User: The target is the nucleotide triphosphate diphosphatase NUDT15 from Xenophilus.

Target sequence: MNVNSASSVPLETVLGVGVAIRRDGRYLFGLRRSALGRGTWGFPGGHLEPGEDPFACAARELLEETGLHLSNARAEGWFSHVDSGRRYLTLYVCGDAGGDAQLREPSKCAGWQWLLQDECPGPLFAPTAGYFASASSASRQAPG

Starting minibinder: MKKRNDEPLTPEDKEAIIKFFKKNEKKGPKKALKALKGLYDFFSPEGQEFLDEQLERILKNAR

Predicted starting complex, target first:
């Protein structure tokens, strides 16, 4: 049975953010140690708390995980997927952050790196892969 | 030029969003409205129409 046919049972729903910090074509990626997506590379992020603005959530999670301060935050779409019997709806927040990322939560992340998408040493965490799939569907106008 | 996810929200995605707003409504209409405003720019015009419906519902229930 394919995973999509399991929708007959209500799924626990999680709303969260993925924080796409871009610097000169590179993004901030971390190697995940958390159970969800362990061993994959993903953006900083986390779950929305009730009443929390997604931009506030993005800033909080970025600061907690990396010590970086988010600026110029903008909404950049969303991605929905089912994993381990739960529905995840990820809101993408993009923005800027200066300085070097600190590894503040080593039990959840093995390290932070600024990488081009094609420089990632391993597979992307599904919501992070989803970010690039939707972005790459747009026509890029100017050749670089 | 970047593109947002422009696929229609599925009934399951809408239900997920509704559940989130209902939790915020229990904390008060101001929290629900703040959460709604924070979500608006993430969605296509079709998703924004859905969020407008939720705004109307929240305002009606706040009365």
């Amino acid at each position: 049975m394919n995973v999509n046919s399991a929708s007959s049972v209500p799924l626990e729903t999680v709303l969260g953010v993925g924080v796409a910090i871009r610097r000169d074509g590179r993004y901030l990626f971390g190697l995940r140690r958390s159970a969800l997506g362990r061993g994959t590379w993903g953006f900083p992020g986390g779950h929305l708390e009730p009443g929390e603005d997604p931009f506030a959530c993005a800033a909080r999670e970025l600061l907690e995980e990396t010590g970086l301060h988010l600026s110029n935050a903008r909404a950049e779409g969303w991605f929905s997927h089912v994993d381990s019997g739960r529905r995840y709806l990820t809101l993408y927040v993009c923005g800027d952050a200066g300085g070097d990322a600190q590894l503040r939560e080593p039990s959840k992340c093995a390290g932070w790196q600024w990488l081009l998408q094609d420089e990632c040493p391993g597979p992307l965490f599904a919501p992070t892969a989803g970010y690039f799939a939707s972005a790459s569907s747009a026509s890029r106008q100017a050749p670089g | 030029m970047k593109k947002r996810n422009d696929e229609p929200l599925t009934p399951e995605d809408k239900e997920a969003i509704i559940k989130f707003f209902k939790k915020n409504e229990k904390k008060g209409p101001k929290k629900a409205l703040k959460a709604l405003k924070g979500l608006y720019d993430f969605f296509s015009p079709e998703g924004q129409e859905f969020l407008d419906e939720q705004l109307e519902r929240i305002l009606k229930n706040a009365r």

Advisor: All structures and effects described here are computed predictions, not measurements.

User: The binder's F20, in helix 1, rests on target L15 and L48. True or false: F20L is predicted to bind less tightly than the starting design.

Advisor: False; predicted binding is roughly equal. Leucine keeps target L15 but loses L48, and binder I17 and N24 also give up contacts, apparently at little cost. The starting design remains the template, meaning the best design so far.

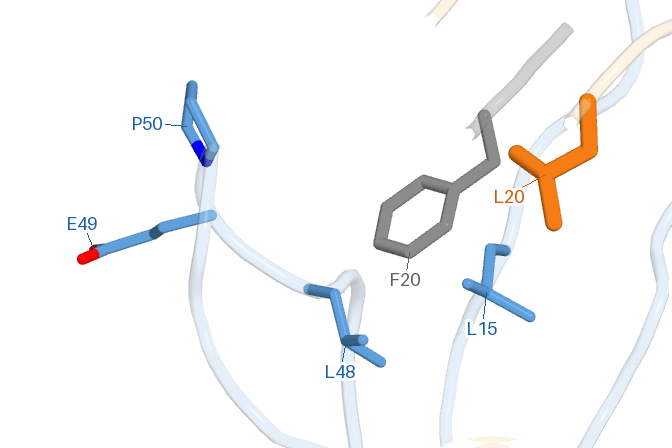
F20L beside target L15, L48, E49 and P50, with the old side chain gray, the new one orange and target residues blue. The close-ups each come from a single predicted structure, whose polar contacts are dashed; the text goes by what most predictions agree on, which may be fewer bonds.

User: Binder E7 grazes target W78, F42 nestles among target P54, F55, A75 and L91 through V93, and F43 contacts target W78 and L91. Do E7K, F42W and F43N strengthen predicted binding?

Advisor: No, it gets far weaker, and no reliable pose emerges. Tryptophan may crowd the hydrophobic patch while asparagine covers it poorly, but the replacements cannot be judged separately.

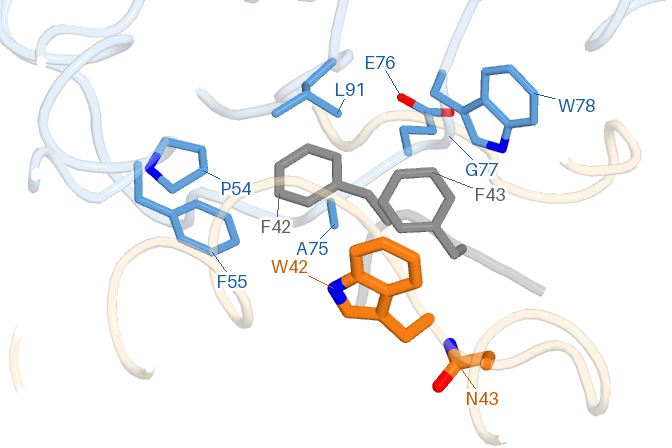
F42W and F43N overlaid on the template's pose, near target F55, W78 and L91.

User: Binder K2 brushes target A75 and E76, E7 brushes target W78, and N24 touches target P50 and hydrogen-bonds to the G51 backbone. Explain what K2S, E7A and N24T do to modelled binding.

Advisor: They enhance it, and this variant becomes the template. S2 has no lasting contact and A7 still brushes W78. T24 keeps the hydrogen bond and packs against G51, while binder K23 gains P50. A closer fit to this target loop could explain the gain, though no replacement is isolated.

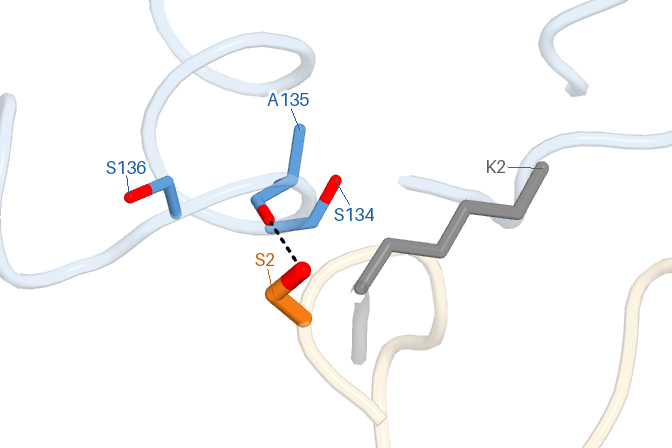
K2S near target S134, A135 and S136, with the earlier binder overlaid on the variant's pose.

User: In binder helix 2, K34 lightly touches target D53, and F42 covers the patch around target F55 and L91. Could you help me understand how K34P with F42S affects recognition?

Advisor: Predicted recognition suffers badly. P34 still skims D53, but S42 only grazes target A75, G77, W78 and L91. Lost hydrophobic packing may contribute, as may proline disrupting the helix.

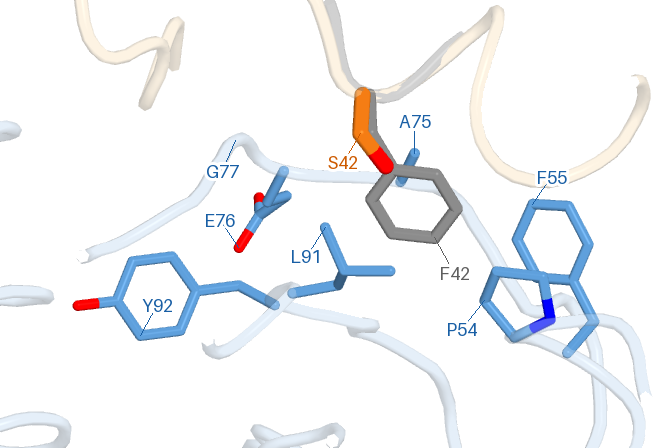
F42S with target P54, F55, A75 and L91.

User: Binder R4 skims target S134, A16 sits against target T13, and K23 against target P50. True or false: the R4S, A16S, K23F variant is expected to bind less tightly than the template.

Advisor: True, it is expected to bind less tightly. S4 makes no steady contact, S16 keeps T13, and F23 scarcely reaches P50. A looser hold on that proline is one possible cause.

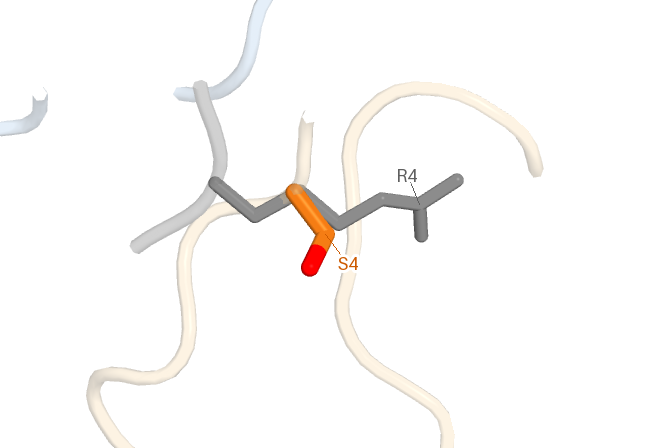
R4S, with no target residue close enough to be drawn.

User: Binder L39, in helix 2, lies against target P54 and L91. Does L39K strengthen predicted binding?

Advisor: No, it weakens sharply, leaving no trustworthy pose. This lone replacement probably forces a charge into a nonpolar site, where lysine would shed water without finding a partner.

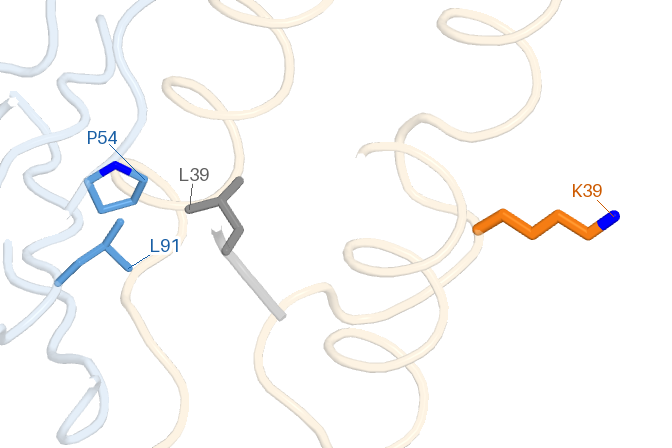
L39K overlaid on the template's pose, with target P54 and L91.

User: Binder T24 packs against target G51 and bonds to its backbone, while G38 barely reaches target P54 and F55. Explain what T24N and G38D do to computed binding.

Advisor: They impair it severely. N24 only brushes G51, and binder K23 and K27 lose P50. D38 contacts P54 but sits near the target's negative D53. Repulsion is a plausible cause, alongside the weakened loop contacts.

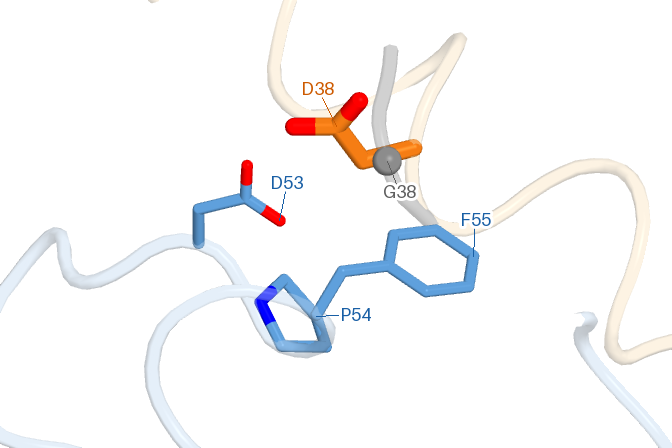
G38D facing target D53, P54 and F55.

User: I wonder how G38V alone affects recognition, starting from the same faint contact with target P54 and F55.

Advisor: Predicted recognition improves, making this the template. Valine packs against target D53, P54 and F55, where a target helix begins. It probably fills space that glycine leaves empty, without adding a charge.

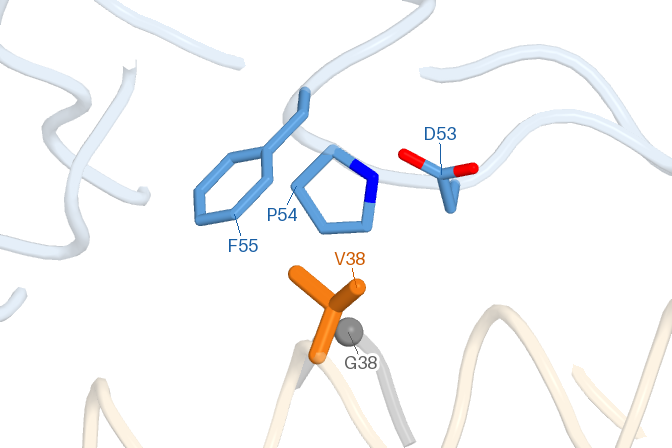
G38V facing target D53, P54 and F55.

User: Binder F20 still rests on target L15 and L48. True or false: on this template, F20L is predicted to bind less tightly.

Advisor: True, and by a wide margin. Leucine again keeps only L15, but now the pose shifts: binder K27 loses target P50, and A35 and V38 lose target D53. The ring may help hold this template's particular pose, so a replacement tolerated in one background can be costly in another.

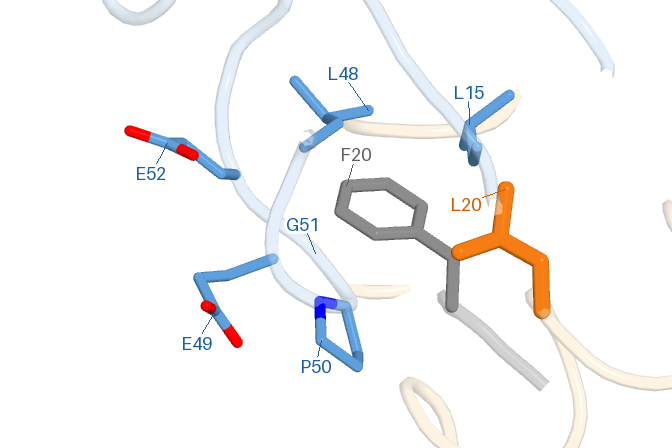
F20L with target L15 and L48 through E52.

User: In the binder's opening loop, R4 grazes target S134, A7 grazes target W78, and N5 packs on W78 and hydrogen-bonds to its backbone. Do R4L, N5D and A7M strengthen modelled binding?

Advisor: No, it gets weaker. Neither L4 nor D5 holds a contact, and M7 merely brushes W78. Asparagine's amide can donate a hydrogen bond where aspartate cannot, which may explain part of the loss.

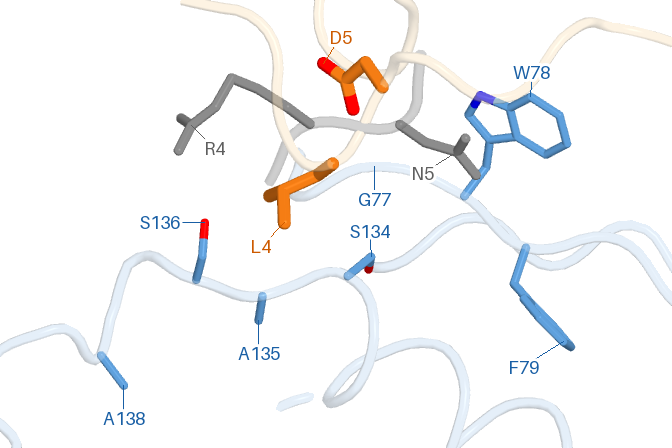
R4L and N5D near target G77, W78, F79 and S134.

User: Binder K3 contacts target E76 and A135, close to the positive R22. Binder A7 skims target W78, and F42 fills its hydrophobic patch. Explain what K3R, A7M and F42N do to predicted binding.

Advisor: They leave it about unchanged, so the template stays. R3, still near R22, forms a salt bridge with E76 and a hydrogen bond to the target's Y131 backbone. M7 grazes target W78 and S80. N42 loses P54 and F55 but hydrogen-bonds to the backbones of target G77 and Y92. Binder D13 also trades target S80 for T13. These new polar contacts may offset the missing ring.

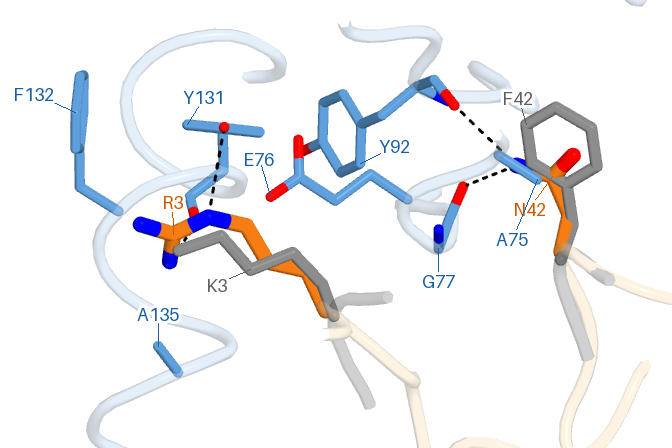
F42N and K3R with target E76, G77, Y92 and Y131.

User: Binder T10 brushes target R87, A35 packs against target D53, and D41 brushes target A75. Could you explain how T10I, A35M and D41T affect recognition?

Advisor: Predicted recognition suffers. I10 and T41 make only glancing contacts. M35 spreads across target G51 through P54, but binder K23 loses P50 and L39 loses P54. Methionine's bulk may push its neighbours away, though it is not tested alone.

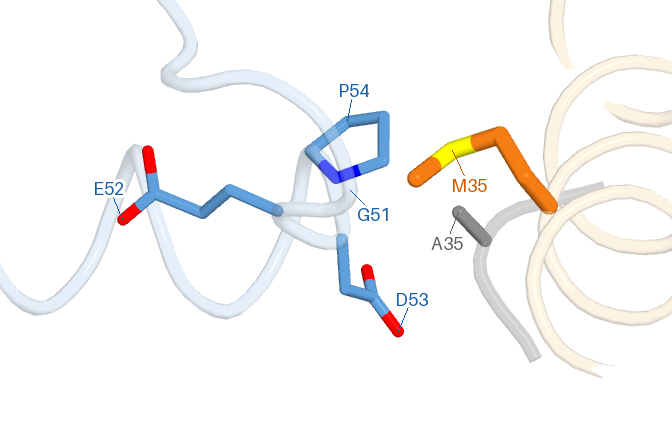
A35M against target G51, E52, D53 and P54.

User: Binder K3 touches target E76 and A135, R4 skims target S134, and N61 in helix 3 has no regular partner. True or false: the K3S, R4K, N61D variant is expected to bind less tightly.

Advisor: False; expected binding is roughly equal, and the template stands. S3 just reaches E76, while K4 and D61 stay clear of the target. These side chains seem to contribute little.

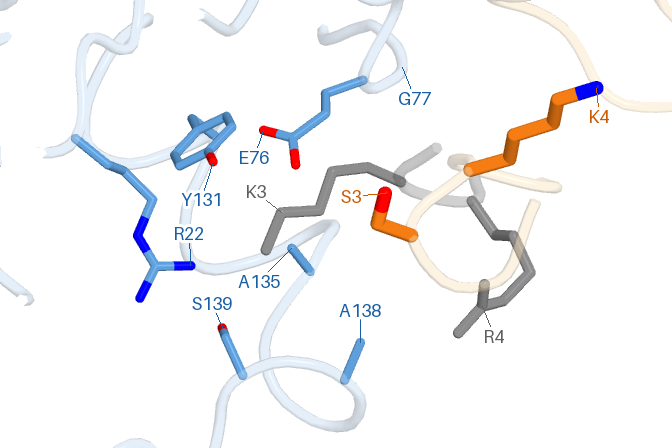
K3S and R4K near target R22, E76 and A135.

User: Binder D13, in helix 1, hydrogen-bonds to target S80, and D41, in helix 2, grazes target A75. Do D13E and D41L strengthen predicted binding?

Advisor: Yes, they strengthen it, and both enter the template. E13 keeps the S80 bond and reaches target R87, while L41 packs against target F55. Binder A16 and I17 gain target L15, although I17 loses L89 and some other contacts fade. The longer acid and the added nonpolar packing could each help.

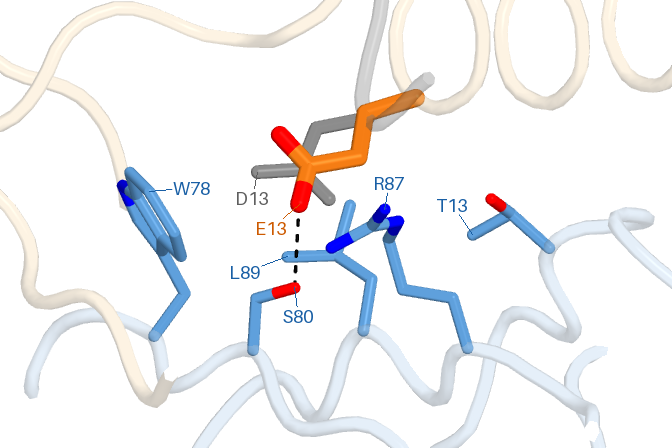
D13E with target T13, W78, S80, R87 and L89.

User: Binder K3 now shares a backbone hydrogen bond with target S80, A35 contacts target D53, and F43 lies on target W78 and L91. Explain what K3F, A35N and F43S do to modelled binding.

Advisor: They impair it greatly, and no dependable pose remains. Both variants that make position 43 polar end this way, suggesting that its ring matters, but each carries other replacements.

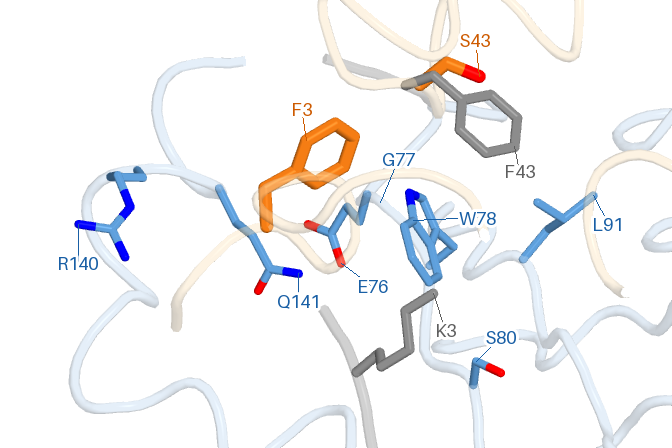
K3F and F43S overlaid on the template's pose, near target W78, S80 and L91.

User: Binder A35 sits against target D53, and V38 against target D53, P54 and F55. I wonder what A35T with V38A does to recognition.

Advisor: Predicted recognition suffers heavily. T35 hydrogen-bonds to the target's G51 and E52 backbones, but A38 keeps only P54. The pose shifts, taking binder A16 and I17 off target L15 and E13 off target R87. The new bonds apparently cannot compensate for the lost packing.

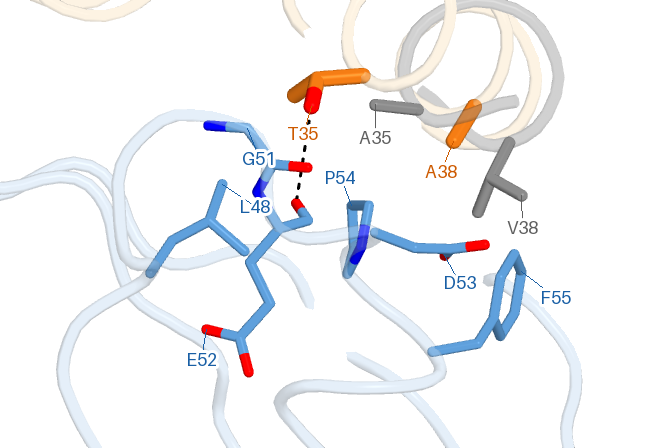
A35T and V38A with target G51 through F55.

User: Which design comes out best, and what does this target want?

Advisor: The best carries K2S, E7A, D13E, N24T, G38V and D41L. Its modelled interface is confident, and its predicted binding is far better than the starting design's.

Its sequence is: MSKRNDAPLTPEEKEAIIKFFKKTEKKGPKKALKALKVLYLFFSPEGQEFLDEQLERILKNAR

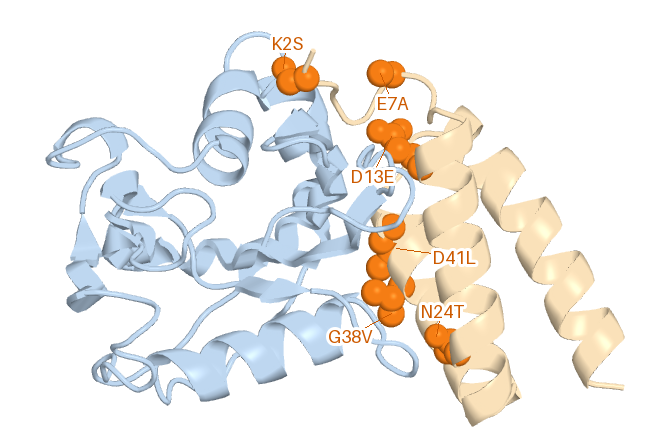
The final complex, with the target pale blue, the binder pale orange and side chains differing from the start as orange spheres.

The predictions favor nonpolar cover over target P54, F55, W78 and L91, supplied by binder V38, L39, L41, F42 and F43. The evidence is clearest for valine at 38 and leucine at 39. Position 42 also accepts asparagine, at least alongside K3R and A7M. Binder F20 suits target L15 and L48, and small A35 fits beside target D53.

Around that core, the predictions favor hydrogen bonds from binder N5 to the target's W78 backbone, E13 to S80, and T24 to the G51 backbone. They argue against lysine at binder position 39 and shrinking F20 once V38 is present. Less certainly, because these come from combined replacements, they discourage an acid at 38, proline in helix 2, larger residues at 35 and polar residues at 43.